Scientist: The target is high-potential iron-sulfur protein: MVSRRNFVKLAAVSASVPLLGQVSLSASAAEKVPADDPAALSLKYVEVASDATRTDKGGVAGADQICGNCRFYADSDTPDWGGCVLFQNRLVAKGGWCVGWVPAT

The starting nanobody, numbered sequentially like the target, is: QVQLVESGGGLVQAGGSLRLSCAASGSISSLSAMGWYRQAPGKQRELVAVIARRDLIFYADSVEGRSTISSDNAKNTVYLQLSSLKPEDTAVYYCNAGGGSDRGRVVSETYWGQGTQVTVSS

Colleague: All structures and outcomes here are computed predictions, with no measurements behind them.

Scientist: The first step is G98N, in CDR3, where glycine grazes target Q88. Can it be regarded as beneficial for engaging the target?

Colleague: No, it is predicted to be detrimental. Asparagine packs against target Q88 and hydrogen-bonds to the V85 backbone, but the binder shifts and its S32 loses a hydrogen bond to target N89. There may be little room here.

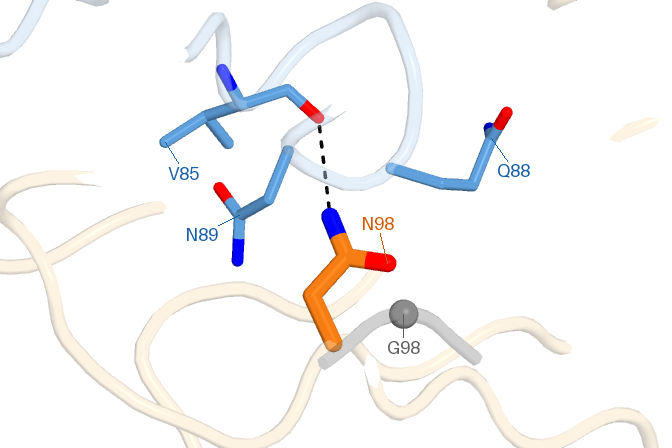
G98N, old residue gray and new orange, with target V85, Q88 and N89 in blue. Here and below, any dashes link polar atoms that lie close in one sampled model; the discussion ignores those that don't recur across predictions.

Scientist: In CDR1, M34 has no stable target contact. Is binding diminished in the M34V variant?

Colleague: No; predicted binding is enhanced, and this becomes the template. Valine only brushes target Q88, but binder V107 gains a backbone hydrogen bond with target N89 as binder G99 loses one. The benefit is probably indirect, through the seating of CDR3.

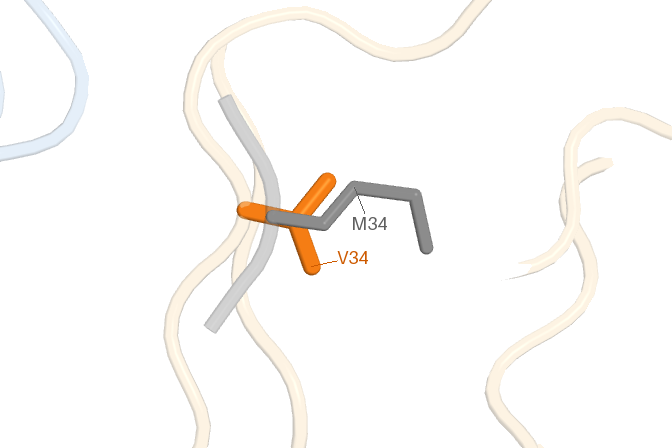
M34V, with no target residue near enough to draw.

Scientist: Binder F58, in CDR2, lies against target L43, F72 and L86, and binder N96 against target Q88. In what direction, if any, would F58S with N96L move binding?

Colleague: Sharply downward, in the prediction. No reliable pose emerges. Losing the aromatic ring is a plausible cause, but the replacements cannot be separated.

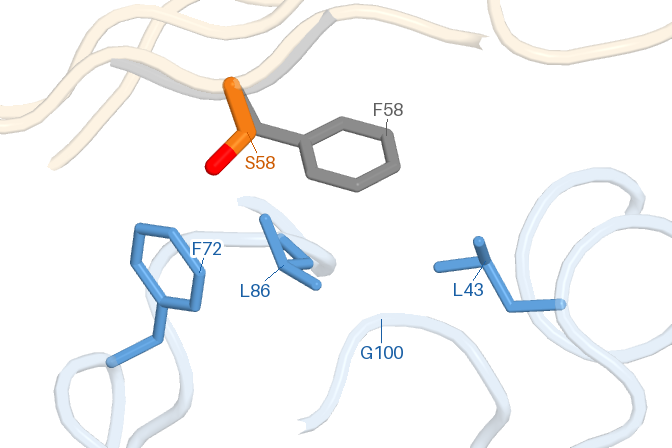
F58S overlaid on the earlier pose, with target L43, F72, L86 and G100.

Scientist: In CDR2, L56 meets target R71, F72 and V85. Can L56G be considered beneficial?

Colleague: No, it is modelled as detrimental. Glycine just skims target F72, the pose moves, and binder V50 and A52 leave target V85. Added flexibility may unsettle the loop.

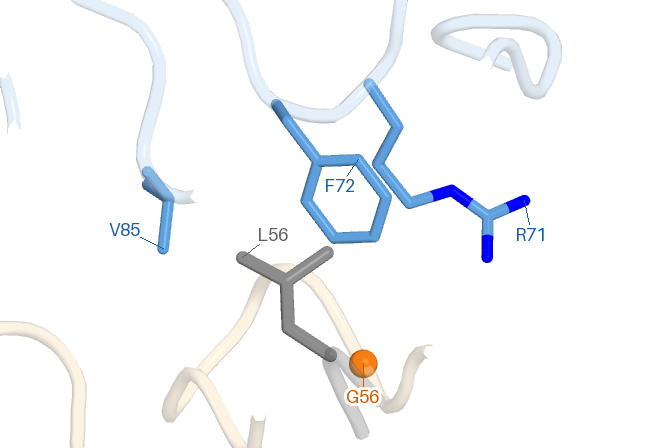
L56G beside target R71, F72 and V85.

Scientist: Binder S32 hydrogen-bonds to target N89. Is binding diminished with S32D?

Colleague: Yes, predicted binding is diminished. Aspartate keeps that bond, but the pose shifts and binder V107 loses its backbone bond to the same asparagine. The new charge may disturb this shared site.

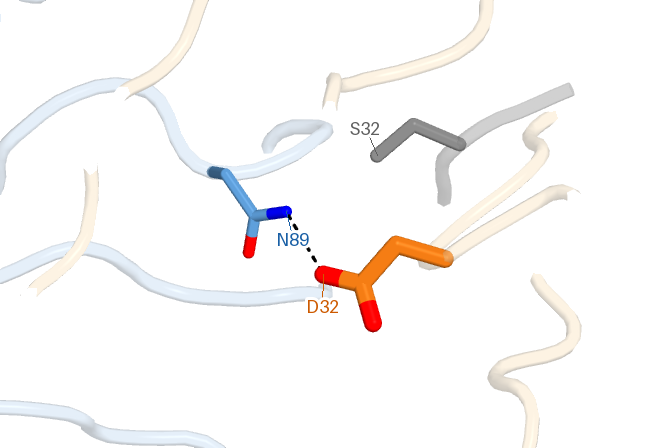
S32D beside target N89.

Scientist: Binder A33 rests against target Q88. Which way, if any, would A33T move binding?

Colleague: Downward, as computed. Threonine meets target V85 instead, and binder V107 loses its backbone bond. The larger side chain probably nudges the binder out of position.

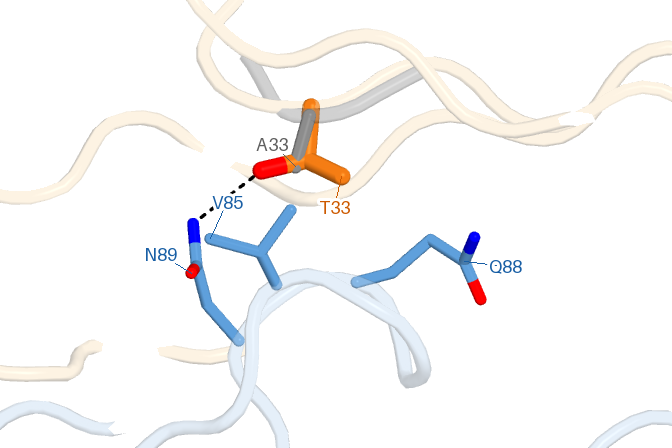
A33T with target V85, Q88 and N89.

Scientist: Is L56F beneficial, putting a ring where leucine touches target R71, F72 and V85?

Colleague: No, it is expected to be detrimental. Phenylalanine reaches target F72 and L86, but in the altered pose binder F58 leaves target L86, and binder V50 and A52 leave target V85. The two binder rings may compete for space.

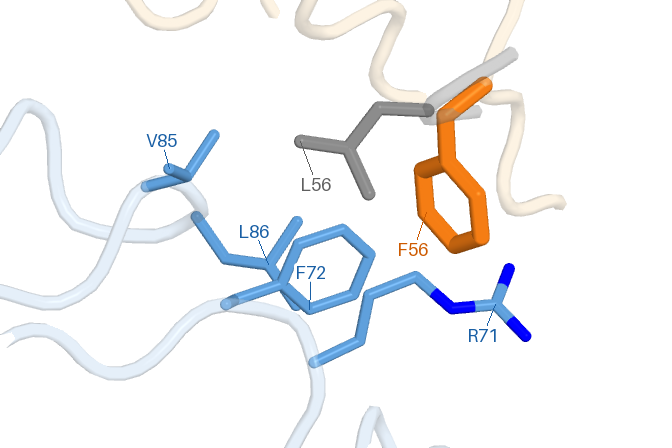
L56F with target R71, F72, V85 and L86.

Scientist: Binder V107 packs against target N89 as well as bonding to its backbone. Does V107I diminish binding?

Colleague: Yes, in the prediction. Isoleucine merely grazes target A27, and the N89 contacts disappear. Even one extra carbon seems to spoil the backbone pairing.

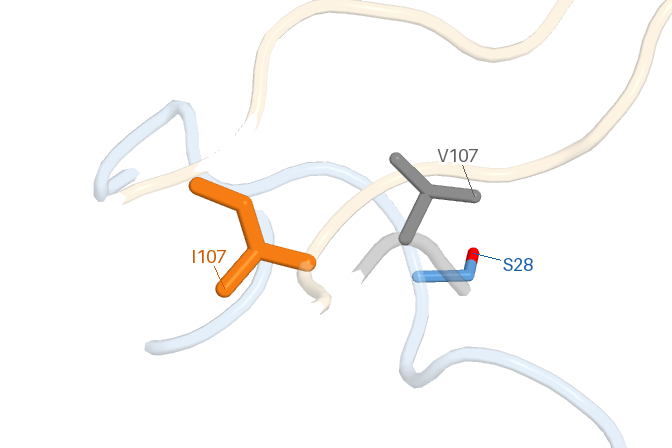
V107I near target S28, with the old binder overlaid on the new pose.

Scientist: Binder F58 covers target L43, F72 and L86, while binder S108 touches target S28. Where would F58K with S108H move binding?

Colleague: Far downward, as modelled. Lysine lies along target F72, L86 and G100, close to the target's positive K57. Histidine meets target A30, and binder V107 loses its backbone bond. Charge repulsion may contribute, though either replacement could be responsible.

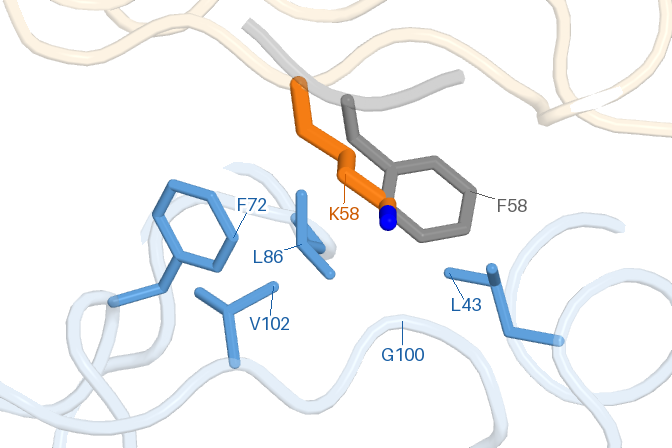
F58K with target L43, F72, L86, G100 and V102.

Scientist: Can L56E be regarded as beneficial, given leucine's contacts with target R71, F72 and V85?

Colleague: No, it is predicted to be inconsequential, so the template keeps leucine. Glutamate still packs against target F72 and V85, with no salt bridge to R71. Its carbon stem apparently substitutes adequately.

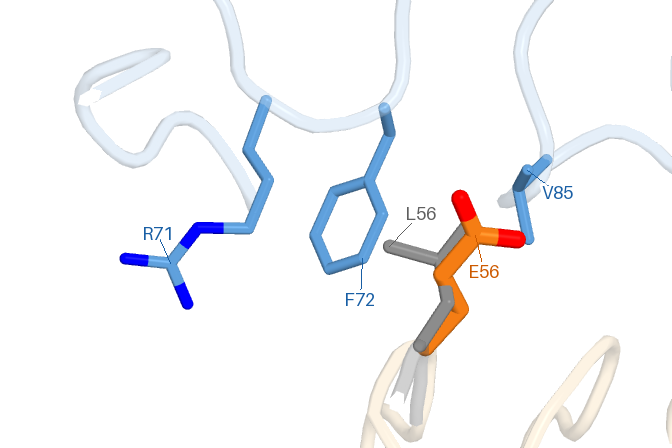
L56E beside target R71, F72 and V85.

Scientist: A33H replaces the alanine against target Q88. Is binding diminished?

Colleague: Yes, predicted binding is greatly diminished. Histidine meets target V85, the binder moves, and its framework residues Y37 and R45 leave target P38. As with threonine, the likely problem is bulk.

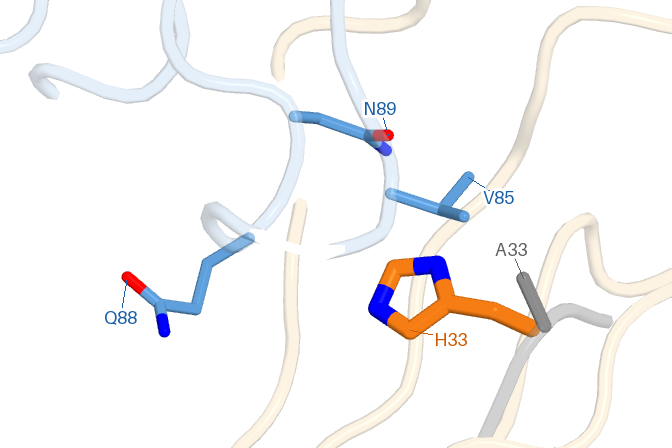
A33H with target V85, Q88 and N89, the old binder overlaid on the new pose.

Scientist: In what direction, if any, would F58N move binding, replacing the ring against target L43, F72 and L86?

Colleague: Steeply downward, as computed. The pose changes, and asparagine only brushes target V99 and G100. A small polar group probably cannot cover this hydrophobic patch.

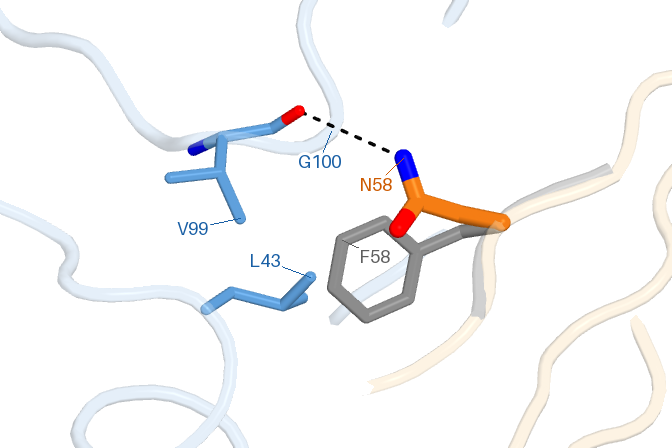
F58N with target L43, V99 and G100, the old binder overlaid on the new pose.

Scientist: Binder G98 lightly touches target Q88. Does G98A count as beneficial?

Colleague: No, it is predicted to be highly detrimental. Alanine packs against that glutamine, but the pose shifts and binder Y37 and R45 lose target P38. Together with G98N, this suggests a need for glycine's smallness or backbone freedom.

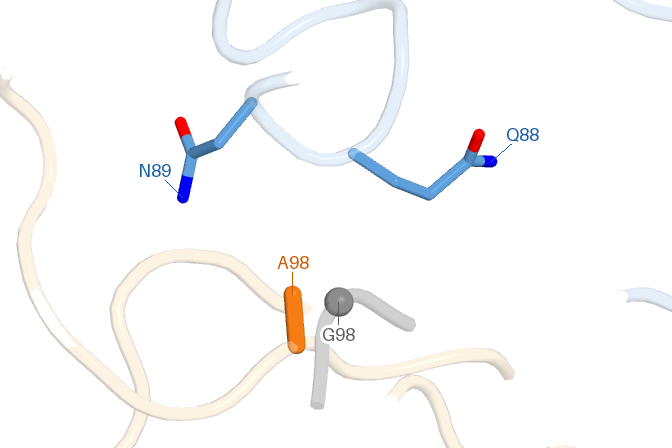
G98A beside target Q88 and N89.

Scientist: Binder L56 contacts target R71, F72 and V85, and binder F58 contacts target L43, F72 and L86. Is binding diminished with L56P and F58Y together?

Colleague: No; modelled binding is enhanced, and both join M34V in the template. Proline makes no lasting contact, while tyrosine retains target L43 and L86. These contacts do not explain the gain. Proline might stiffen CDR2, but neither replacement can be credited alone.

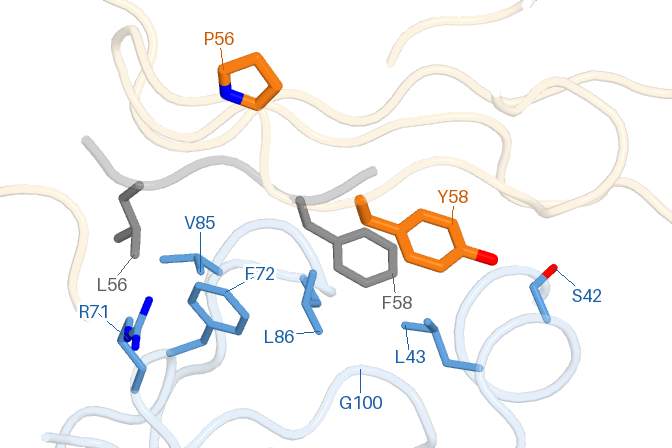
L56P and F58Y with target residues including L43, R71, F72, V85 and L86.

Scientist: Binder Y58 now sits on target L43 and L86. Which way, if any, would Y58A move binding?

Colleague: Strongly downward, in the prediction. Alanine scarcely reaches target L43 and V99. The shifted binder gains hydrogen bonds elsewhere but loses the one from its S32 to target N89. Again, the ring appears important.

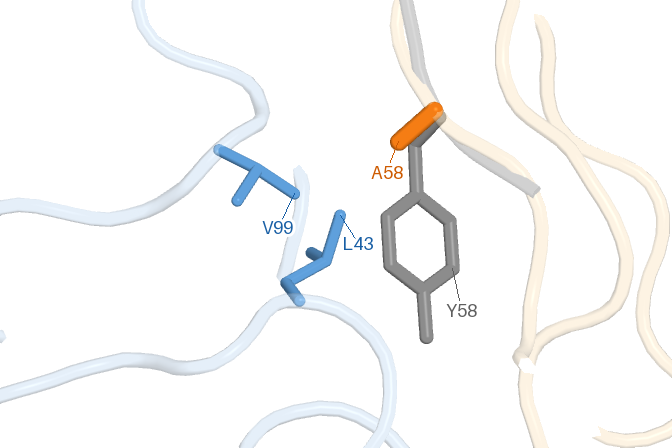
Y58A with target L43 and V99, the old binder overlaid on the new pose.

Scientist: Binder R105 grazes target N89, which binder V107 packs against and pairs backbones with. Can R105K with V107Y be considered beneficial?

Colleague: No, the pair is computed to be very detrimental. Lysine has no persistent contact, and tyrosine touches target N89 without the backbone bond. That echoes V107I, although this step does not isolate the cause.

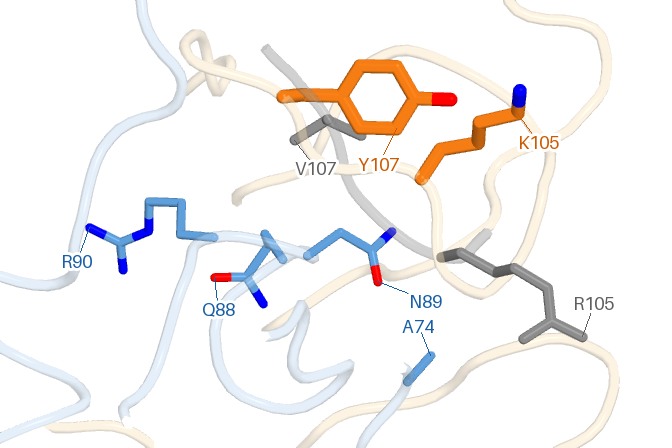
R105K and V107Y with target A74, Q88, N89 and R90.

Scientist: In CDR3, T110 leans on target R90. Is binding diminished in the T110S variant?

Colleague: Yes, expected binding is much diminished. Serine loses that contact, the pose moves, and binder V107 loses its backbone bond. Threonine's methyl group may help hold the loop in place.

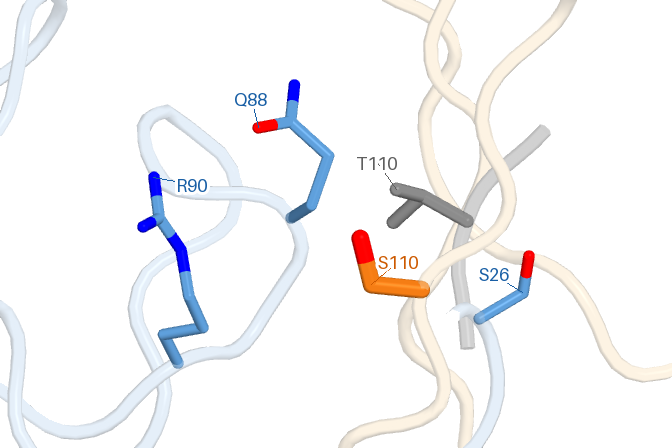
T110S with target S26, Q88 and R90.

Scientist: Binder Y58 touches target L43 and L86, and binder V107 pairs with target N89. In what direction would Y58F with V107T move binding?

Colleague: Far downward, as predicted. Phenylalanine keeps the ring's contacts, but threonine holds no stable contact, and binder Y37 and R45 leave target P38. That points toward V107T, without excluding a role for tyrosine's lost hydroxyl.

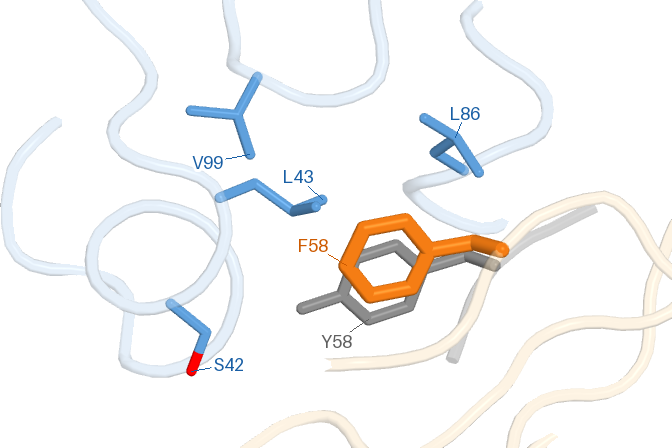
Y58F with target S42, L43, L86 and V99.

Scientist: Which design is best overall?

Colleague: The template carrying M34V, L56P and F58Y, predicted to bind far better than the start, with a confidently modelled interface: QVQLVESGGGLVQAGGSLRLSCAASGSISSLSAVGWYRQAPGKQRELVAVIARRDPIYYADSVEGRSTISSDNAKNTVYLQLSSLKPEDTAVYYCNAGGGSDRGRVVSETYWGQGTQVTVSS

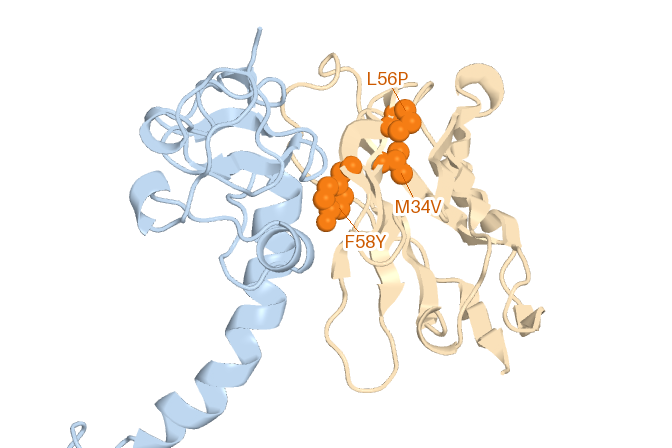
The final complex, target pale blue and binder pale orange, with the replaced side chains as orange spheres.

Scientist: What does this target want from a binder?

Colleague: The predictions favor an aromatic ring at binder position 58 over target L43 and L86, with binder V50 against target V85 and L86. In the binder's framework, Y37, R45 and L47 cover the target helix around P38 to L43. Binder Y37 also hydrogen-bonds to target Q88, and binder S32 to target N89.

In CDR3, they favor valine at 107, pairing backbones with target N89, supported by binder V106 on target A30 and L91 and binder T110 on target R90. They also favor valine at binder position 34, and proline at 56 when accompanied by tyrosine at 58, though positions 34 and 56 make little direct contact.

They argue against enlarging binder A33, G98 or V107, putting aspartate at 32, trimming T110, using glycine or phenylalanine at 56, or removing the ring at 58. In these models, a new local contact tends not to pay when it displaces the rest of the interface.